Seventeen designs for a nanobody against the competence protein ComGD

The target today is ComGD, a competence protein from Carnobacteriaceae, and the sequence we work with may be one domain of it. Proteins of the ComG family help competent bacteria take up DNA from outside the cell. Both sequences come first, because everything that follows refers back to them.

Target, ComGD: MIITFLFVIGIQFQKSALQDMTCQLFFEAFQEKLLYAQHQSIVTHQDSIVTVNMKTHEVYTNLALDKSLKVPRVLSGMTHAYCFSKDTGTLKRYDTFTSYTETYTYILHVQFGRGVCYLEKIKRY

Starting binder, a nanobody: QVQLQESGGGLVQAGGSLRLSCAVSGIDIDDYPMYWYRQAPGKQRELVAIIVDDDNTLYADSAKGRFTISRDNTKNTVYLQMDNLKPEDTAVYYCNAYRGGDGYWGQGTQVTVSS

Backbone model:
């Protein structure tokens, strides 16, 4: 009974760690897409929109030749959109994105005026 | 077959209002972010507004406070309410559904704002 209990705890720990790694890889890719969109707003002289759609679990943009990025199915949250102003690349609307799994809350901070991001991870109980 | 058909354009005096419609067939507008763009003669096509869902809309600076994007999912139609129009708003207005590199465009509707 104790051995079975420890085995179940071990499986849950491995599942949680795998989910966290998957989410961190997603946030790295999402940060790169935000940076690319910012750069594109400057060089194309067009507003760039990046949407993280939490209903469809996709990140998409209004950029030409854009390829959507999948949001891990384990993440929950609200749909958000970012707008980078043409020519300046200034972020106009929203500077954080909060999402969560059973184990963690992930807060993506987008720094004002630079499009530089960092991810804050908070354990849930 | 996907079709986007804009309507509601025309000639209006400065300070006036117009409501553009984009009737969509072949796709469900609830599944696509919907865009309004405009293009004035000799200028680059520019974003006006986006609606992802009823709670998520964004506007270009030139449109903010004057234009309102909305939709009616039962009619599969997107709208652009344009108020306090200025001669600088004169352009062909295009409806667009775009997701992941795949997209559909309407033929456009002319808006002309006289001074």
């Amino acid at each position: 009974m104790i051995i079975t209990f420890l085995f179940v705890i071990g499986i849950q720990f491995q599942k949680s760690a795998l989910q966290d790694m998957t989410c961190q890889l997603f946030f790295e890719a999402f940060q790169e897409k935000l940076l690319y969109a910012q750069h594109q707003s400057i060089v194309t002289h067009q507003d760039s929109i990046v949407t993280v759609n939490m209903k469809t679990h996709e990140v998409y943009t209004n950029l030409a030749l854009d390829k959507s990025l999948k949001v891990p199915r384990v993440l929950s949250g609200m749909t958000h959109a970012y707008c980078f102003s043409k020519d300046t690349g200034t972020l106009k609307r929203y500077d954080t994105f909060t999402s969560y799994t059973e184990t963690y809350t992930y807060i993506l901070h987008v720094q004002f005026g630079r499009g530089v991001c960092y991810l804050e991870k908070i354990k849930r109980y | 077959q996907v079709q986007l058909q804009e309507s509601g354009g025309g000639l209006v005096q400065a300070g006036g209002s117009l409501r553009l419609s984009c009737a969509v067939s072949g796709i469900d507008i609830d599944d696509y972010p919907m865009y309004w763009y405009r293009q004035a003669p000799g200028k680059q096509r520019e974003l006006v507004a986006i609606i992802v869902d009823d709670d998520n809309t964004l506007y270009a600076d030139s449109a903010k406070g004057r234009f309102t994007i909305s939709r009616d999912n039962t009619k599969n139609t997107v709208y652009l309410q344009m108020d306090n129009l200025k001669p600088e708003d004169t352009a062909v207005y295009y409806c667009n559904a775009y997701r992941g590199g795949d997209g559909y465009w309407g033929q456009g509707t002319q808006v002309t704002v006289s001074s």

Residues are counted straight along each chain, so the nanobody numbers will not match the usual antibody schemes. Both the complexes and the verdicts on them are computed, not measured in a laboratory.

Now the site. In the starting model the nanobody lies across strands and loops of the target, a surface that mixes charged and polar residues with a few greasier ones. From the binder's CDR1, Pro33 rests against target Tyr60. From its framework, Tyr37 hydrogen-bonds to target Asn62, Glu46 forms a salt bridge with Lys86, and Leu47 sits against Asp47 and Ile49. From CDR2, Ile50 covers Ile49, and Leu58 covers Ala81 and Arg93. From CDR3, Tyr98 lies on Thr61, Asn62 and Leu63, while Arg99 pairs with Glu58 and also touches Tyr60. Each design below changes one or two binder residues in the best design so far, and we ask how the prediction responds.

The first design carries two swaps in CDR2, Asp53Ser and Leu58Ile. Together they are computed to be strongly unfavorable, so the starting binder remains the best design so far. Asp53 only grazes target Thr79, while Leu58 sits against Ala81 and Arg93. With both swaps in place, the model no longer settles on a placement for the binder. Leucine and isoleucine are similar in size and greasiness, so the old contacts do not explain so large a drop, and the pair cannot tell us which swap matters.

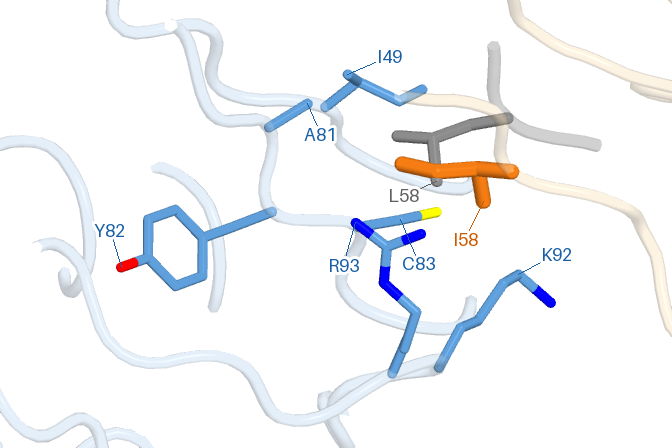
Close-up of Leu58Ile, with the old side chain gray, the new one orange and target residues Ile49, Ala81, Tyr82, Cys83, Lys92 and Arg93 blue. In every panel, a dashed line is a polar contact in that particular model; the text follows the consensus of the predictions, so the two can differ.

The next design makes one swap in CDR3, Gly100Met. The modelled interaction gets much weaker, and the starting binder stays in front. Gly100 has only slight contact with target Tyr60, Asp66 and Ser68. Methionine puts a long, greasy side chain where there was none, and the predicted complex loses its definition. Probably there is little room for that bulk, though without a settled model this is an inference.

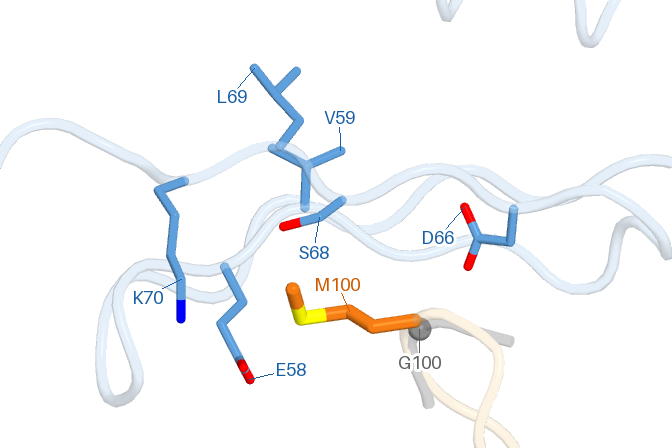
Close-up of Gly100Met, with target residues Glu58, Val59, Asp66, Ser68, Leu69 and Lys70.

We turn to CDR1 with a single swap, Pro33Ala. It is computed to be strongly unfavorable, and the best design so far does not change. Pro33 lies against target Tyr60, and alanine offers a smaller surface to that ring. The new model gives no dependable placement, so we cannot see what replaces the contact. The loss of greasy surface is a plausible reason.

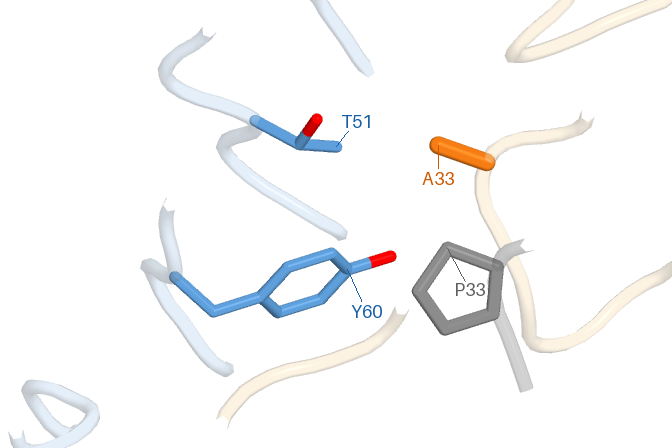
Close-up of Pro33Ala, with target residues Thr51 and Tyr60.

Back in CDR3, the next design swaps Arg99Ser. It is computed to be favorable, by a plain margin, and it becomes the best design so far. That may surprise you, because Arg99 makes a salt bridge with target Glu58 and rests on Tyr60, and Ser99 makes no lasting contact at all. But the whole binder shifts. Pro33 leaves Tyr60, Tyr35 leaves Asn62, and Gln44 gives up its hydrogen bond to the backbone of Thr44. In return, the backbones of Asp30 and Asp31 hydrogen-bond to target Lys55 and Asn53, and Asp31 forms a salt bridge with Lys55. These new contacts may outweigh the lost ones.

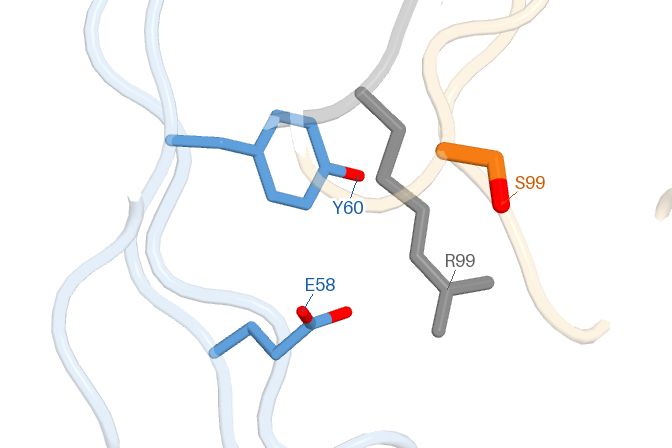
Close-up of Arg99Ser, with target residues Glu58 and Tyr60.

On that new background comes a pair, Tyr35Phe in CDR1 and Gly100Ala in CDR3. The modelled interaction gets weaker, and the Ser99 design is kept. Tyr35 now sits against target Ile49 and hydrogen-bonds to Thr51. Phe35 keeps the first contact but has no hydroxyl for the second. Ala100 still only brushes Glu58, now with Ser68 as well, and Asp31 loses its salt bridge with Lys55. The missing hydroxyl may contribute, but the two swaps are not separated.

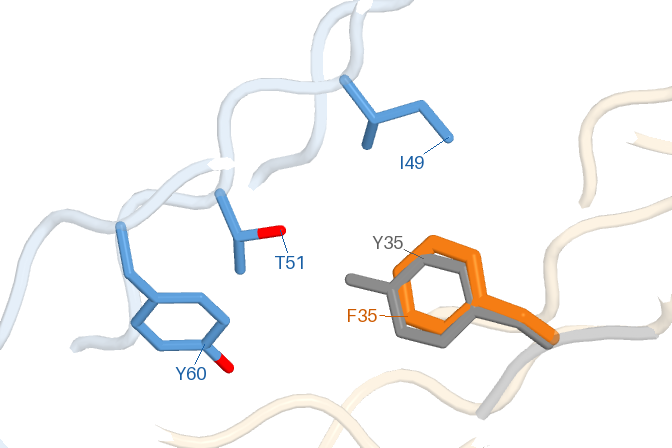
Close-up of Tyr35Phe, with target residues Ile49, Thr51 and Tyr60.

Another pair follows, Pro33Leu in CDR1 and Gly100Lys in CDR3. It is computed to be strongly unfavorable and is not carried forward. Since the shift, Pro33 rests on target Thr51 and Thr79, and Gly100 merely skims Glu58. Lysine might be expected to welcome that acid, yet the model finds no stable arrangement. Both new side chains are bulkier than the old, which may be the trouble, but we cannot say at which position.

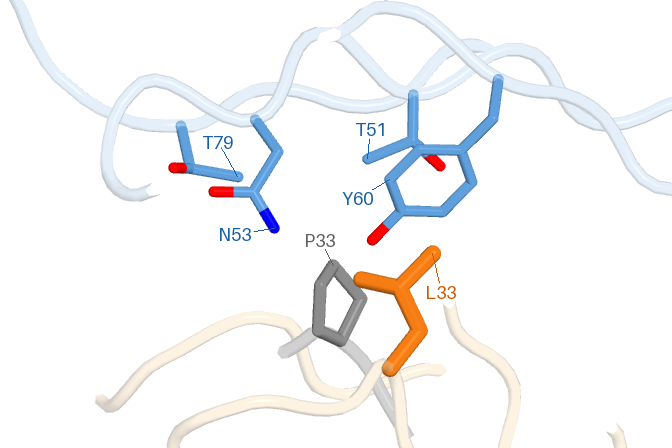
Close-up of Pro33Leu, with target residues Thr51, Asn53, Tyr60 and Thr79.

Next we have Tyr59Phe, at the end of CDR2, together with Tyr98Gly in CDR3. The modelled interaction gets much weaker, so Ser99 remains the only change we keep. Tyr59 has just a passing contact with target Lys92, whereas Tyr98 lies against Tyr60. Glycine takes away the whole aromatic side chain, and the predicted complex loses its clear placement. Losing that ring looks like the heavier cost, though the pair leaves it unproven.

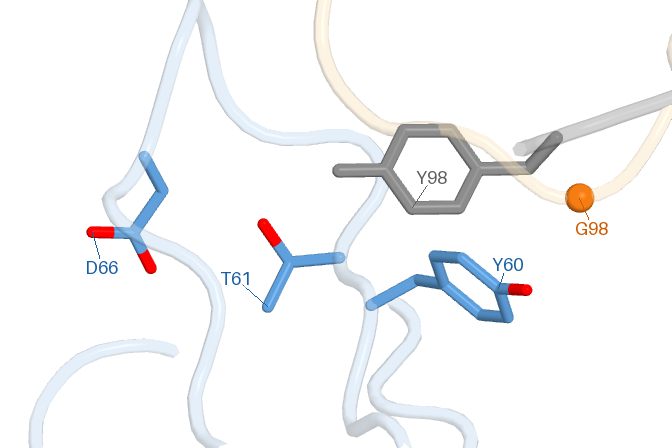
Close-up of Tyr98Gly, with target residues Tyr60, Thr61 and Asp66.

The following design has one swap in CDR1, Asp31Leu. It is computed to be neutral, so it is not adopted. Asp31 touches target Lys55 and pairs with its charge, while its backbone hydrogen-bonds to Asn53. Leu31 keeps the touch and the backbone bond but loses the salt bridge. Binder Arg71 now lies near Lys55, like charge beside like, and Pro33 and Leu47 each give up a contact, with Thr79 and Asp47. The contacts that survive around Lys55 may be enough to hold the prediction level.

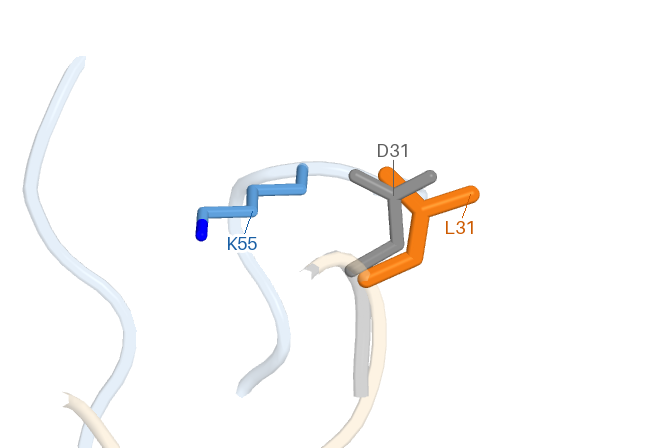
Close-up of Asp31Leu, with target residue Lys55.

Then come Tyr35Ala in CDR1 and Asp53Glu in CDR2. This pair is computed to be strongly unfavorable, and the best design so far stands. Tyr35 supplies the contact with target Ile49 and the hydrogen bond to Thr51, and alanine can offer neither the ring nor the hydroxyl. Asp53 has no lasting contact, and glutamate keeps its charge while adding length. The model does not settle, and Tyr35Ala is the likelier cause, though not an isolated one.

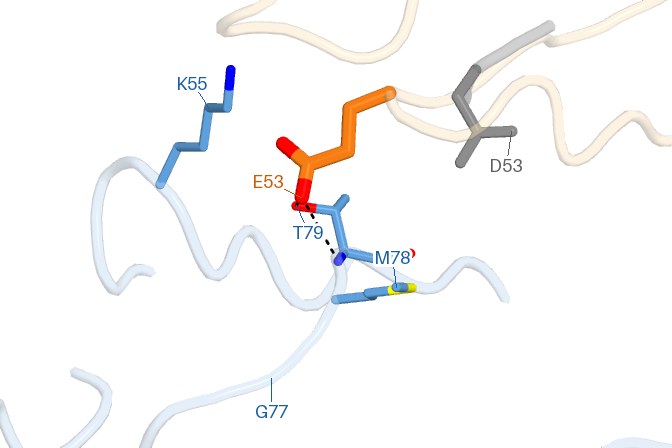
Close-up of Asp53Glu, with target residues Lys55, Gly77, Met78 and Thr79.

A single swap in CDR1 is next, Asp30Glu. The prediction barely moves, and the swap is left out. Asp30 meets target Lys55 twice, through a backbone hydrogen bond and through a salt bridge. Glu30 keeps the backbone bond and loses the salt bridge, even though it carries the same charge. Leu47 also leaves Asp47. As with Asp31Leu, losing one charge pair at Lys55 seems to cost little.

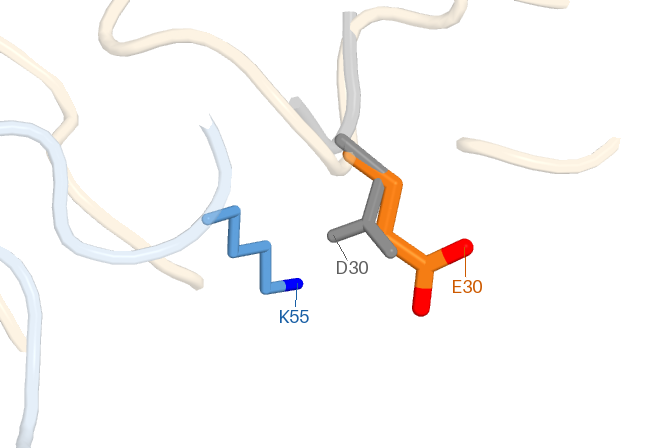
Close-up of Asp30Glu, with target residue Lys55.

The next pair is Asn56His in CDR2 and Tyr98Gln in CDR3. The modelled interaction gets much weaker, and neither swap is kept. Asn56 only grazes target Thr79, so there is little there to lose. Tyr98 has its ring on Tyr60, and glutamine is polar and not aromatic. Once again the model finds no trustworthy placement. The loss of aromatic contact is a reasonable suspect, but the histidine is never seen alone.

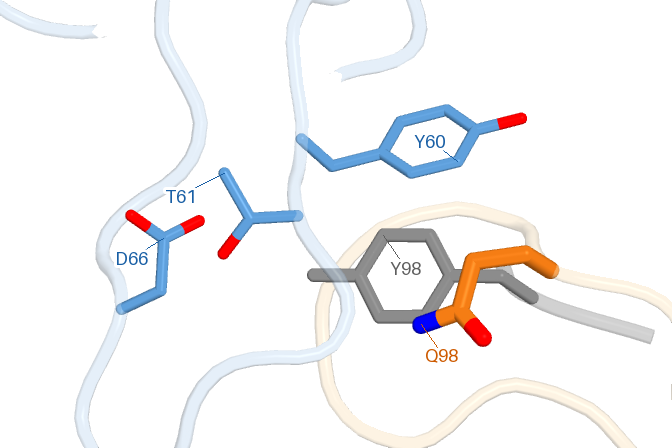
Close-up of Tyr98Gln, with target residues Tyr60, Thr61 and Asp66.

Position 56 comes up again, this time by itself, as Asn56Tyr. It is computed to be favorable by a large margin, and it joins Ser99 in the best design so far. Where Asn56 brushed Thr79, Tyr56 lies against target His80 and Arg93, and it hydrogen-bonds to Asp95 and to the backbone of Ala81. Two contacts disappear, the salt bridge from Glu46 to Lys86 and a backbone hydrogen bond from Thr57 to Arg93. A large aromatic side chain with a hydroxyl can make both greasy and polar contacts, which probably explains the gain.

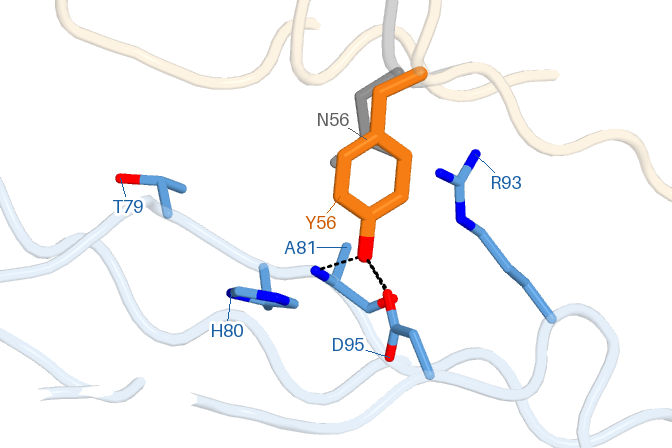
Close-up of Asn56Tyr, with target residues Thr79, His80, Ala81, Arg93 and Asp95.

On that background we try Gly100Arg in CDR3. It is computed to be unfavorable, by a plain margin, and glycine stays. Yet the contacts look better on paper. Gly100 has no lasting contact here, while Arg100 forms a salt bridge with target Glu58, and Glu46 regains its salt bridge with Lys86. The contacts do not explain the result. They do warn us that counting charge pairs is a poor guide.

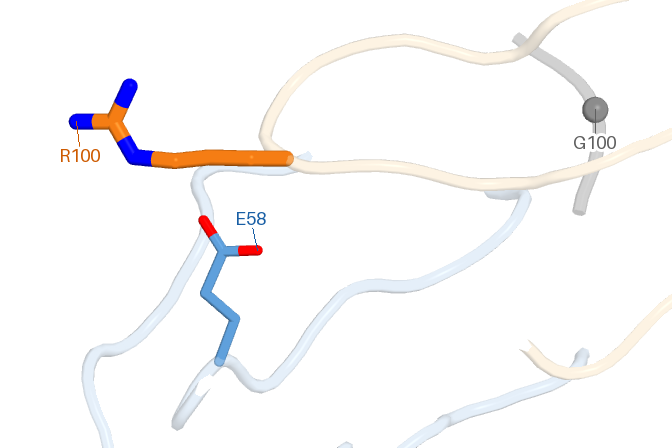
Close-up of Gly100Arg, with the old binder laid onto the new pose and target residue Glu58.

Now a pair, Pro33Ala in CDR1 and Tyr98Met in CDR3. The modelled interaction gets much weaker, and both swaps are dropped. Met98 still lies against target Tyr60, as the tyrosine did. Ala33, however, only skims Thr51 and Tyr60, where Pro33 sat firmly on Thr51 and Thr79, and Asp31 loses its salt bridge with Lys55. The thinner contact at position 33 may be the main loss, which would agree with Pro33Ala alone in the starting binder.

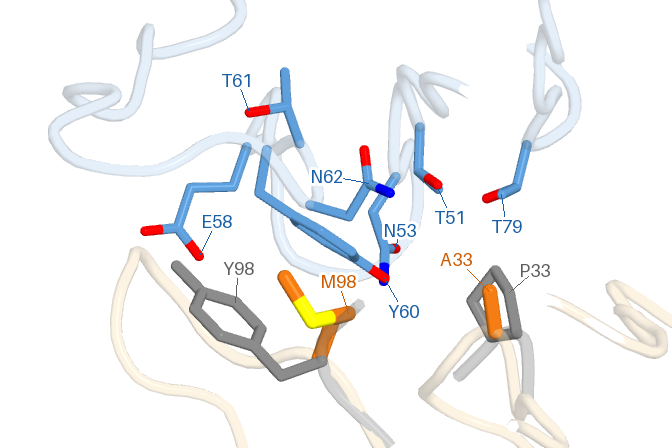
Close-up of Tyr98Met and Pro33Ala, with target residues Thr51, Asn53, Glu58, Tyr60, Thr61, Asn62 and Thr79.

The next design combines Tyr32His in CDR1 with Leu58Ile in CDR2, the second of which we have met before. This pair is computed to be favorable, by a plain margin, and both swaps enter the best design so far. His32 keeps the tyrosine's contact with target Thr56. Ile58 keeps Ala81 and Arg93 and adds Lys92. Elsewhere, Tyr35 reaches Tyr60, Glu46 recovers its salt bridge with Lys86, and Tyr98 hydrogen-bonds to the backbone of Thr61, while Asp30 loses its salt bridge with Lys55. The added contacts fit the gain, but the credit cannot be divided between the two swaps.

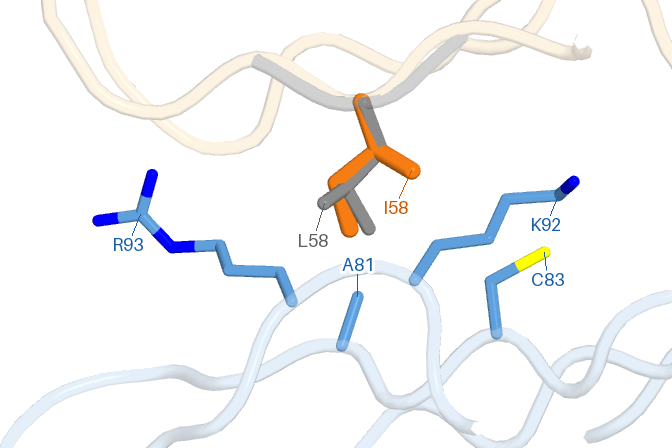
Close-up of Leu58Ile, with target residues Ala81, Cys83, Lys92 and Arg93.

Two neighbors in CDR1 change together next, Asp30Tyr and Asp31Glu. The outcome is computed to be about level, so the aspartates remain. Tyr30 keeps the backbone hydrogen bond to target Lys55. Glu31 keeps its backbone bond to Asn53 and its touch on Lys55, but not the salt bridge. The backbone bonds survive every change tried at these two positions, which may be why the prediction is so tolerant here.

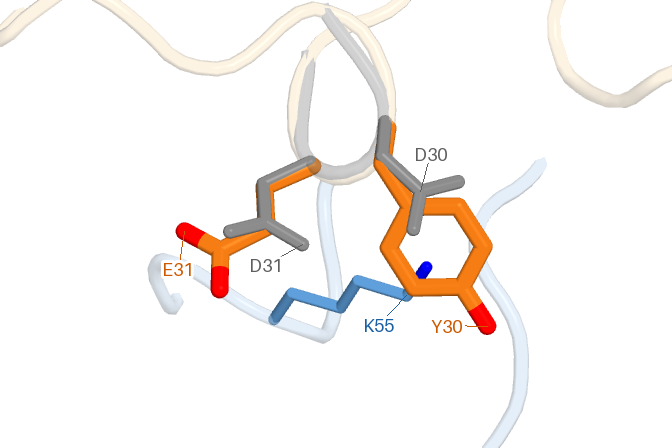
Close-up of Asp31Glu and Asp30Tyr, with target residue Lys55.

Pro33 is then tested once more, alone, as Pro33Ser. It is computed to be strongly unfavorable, and proline is retained. Pro33 rests on target Thr51 and Thr79. Ser33 is smaller and more polar, and it has only slight contact with Thr51, Tyr60 and Thr79. Asp30 regains its salt bridge with Lys55, which evidently does not make up the difference. The lost greasy surface is again the likely reason.

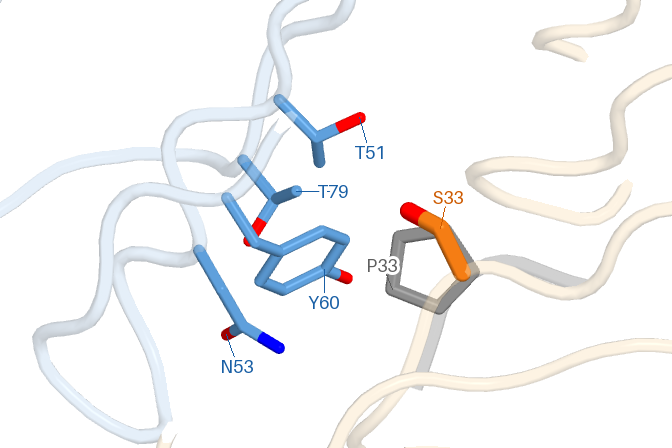
Close-up of Pro33Ser, with target residues Thr51, Asn53, Tyr60 and Thr79.

That completes the set. The overall best is the design with Tyr32His, Asn56Tyr, Leu58Ile and Arg99Ser, and its predicted binding is far stronger than that of the starting binder. The modelled interface is a confident one, but whether the protein really binds is unknown.

Final binder: QVQLQESGGGLVQAGGSLRLSCAVSGIDIDDHPMYWYRQAPGKQRELVAIIVDDDYTIYADSAKGRFTISRDNTKNTVYLQMDNLKPEDTAVYYCNAYSGGDGYWGQGTQVTVSS

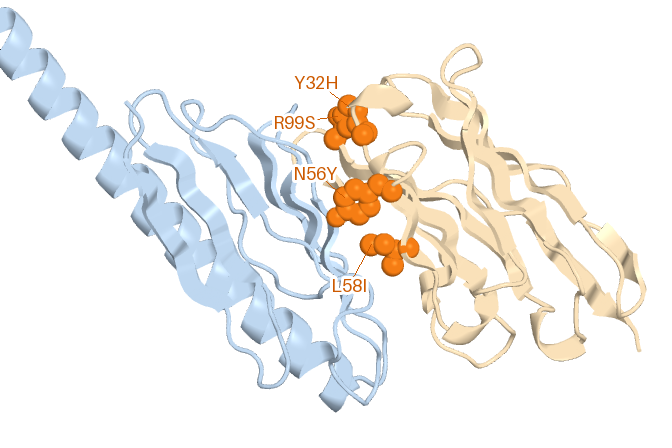
The whole final complex, with the target pale blue, the binder pale orange and the side chains that differ from the start shown as orange spheres.

So what does this target want from a binder, as far as the predictions go? They favor a large aromatic residue with a hydroxyl at position 56, where tyrosine reaches target His80, Ala81, Arg93 and Asp95. This is the clearest gain, because the swap was made alone. They favor proline at 33, against Thr51 and Thr79. Alanine and serine each fail there on their own, and leucine fares no better in a pair.

They also favor keeping tyrosine at 35, for Thr51 and Tyr60, and at 98, for Tyr60 and Thr61. Every replacement at those two positions is unfavorable, but each came with a partner, so hold that lesson a little more loosely. At 58 a greasy, branched side chain suits Ala81 and the flanks of Lys92 and Arg93. Isoleucine does well beside His32 and poorly beside Ser53, so its own worth is unsettled.

At 100, keep glycine. Methionine and arginine are both unfavorable alone, and alanine and lysine are unfavorable in pairs. At 99, serine is preferred to arginine, even though arginine has a salt bridge to Glu58. Positions 30 and 31 are forgiving, provided their backbones still meet Lys55 and Asn53. Changes at 53 and 59 appear only in unfavorable pairs, so there is no case yet for altering either.

What to avoid, then, is bulk at 100, a trimmed side chain at 33, and the habit of chasing salt bridges to Glu58 or Lys55 for their own sake. On this surface, the predictions reward well-placed aromatic and greasy contact more reliably than one extra pair of charges.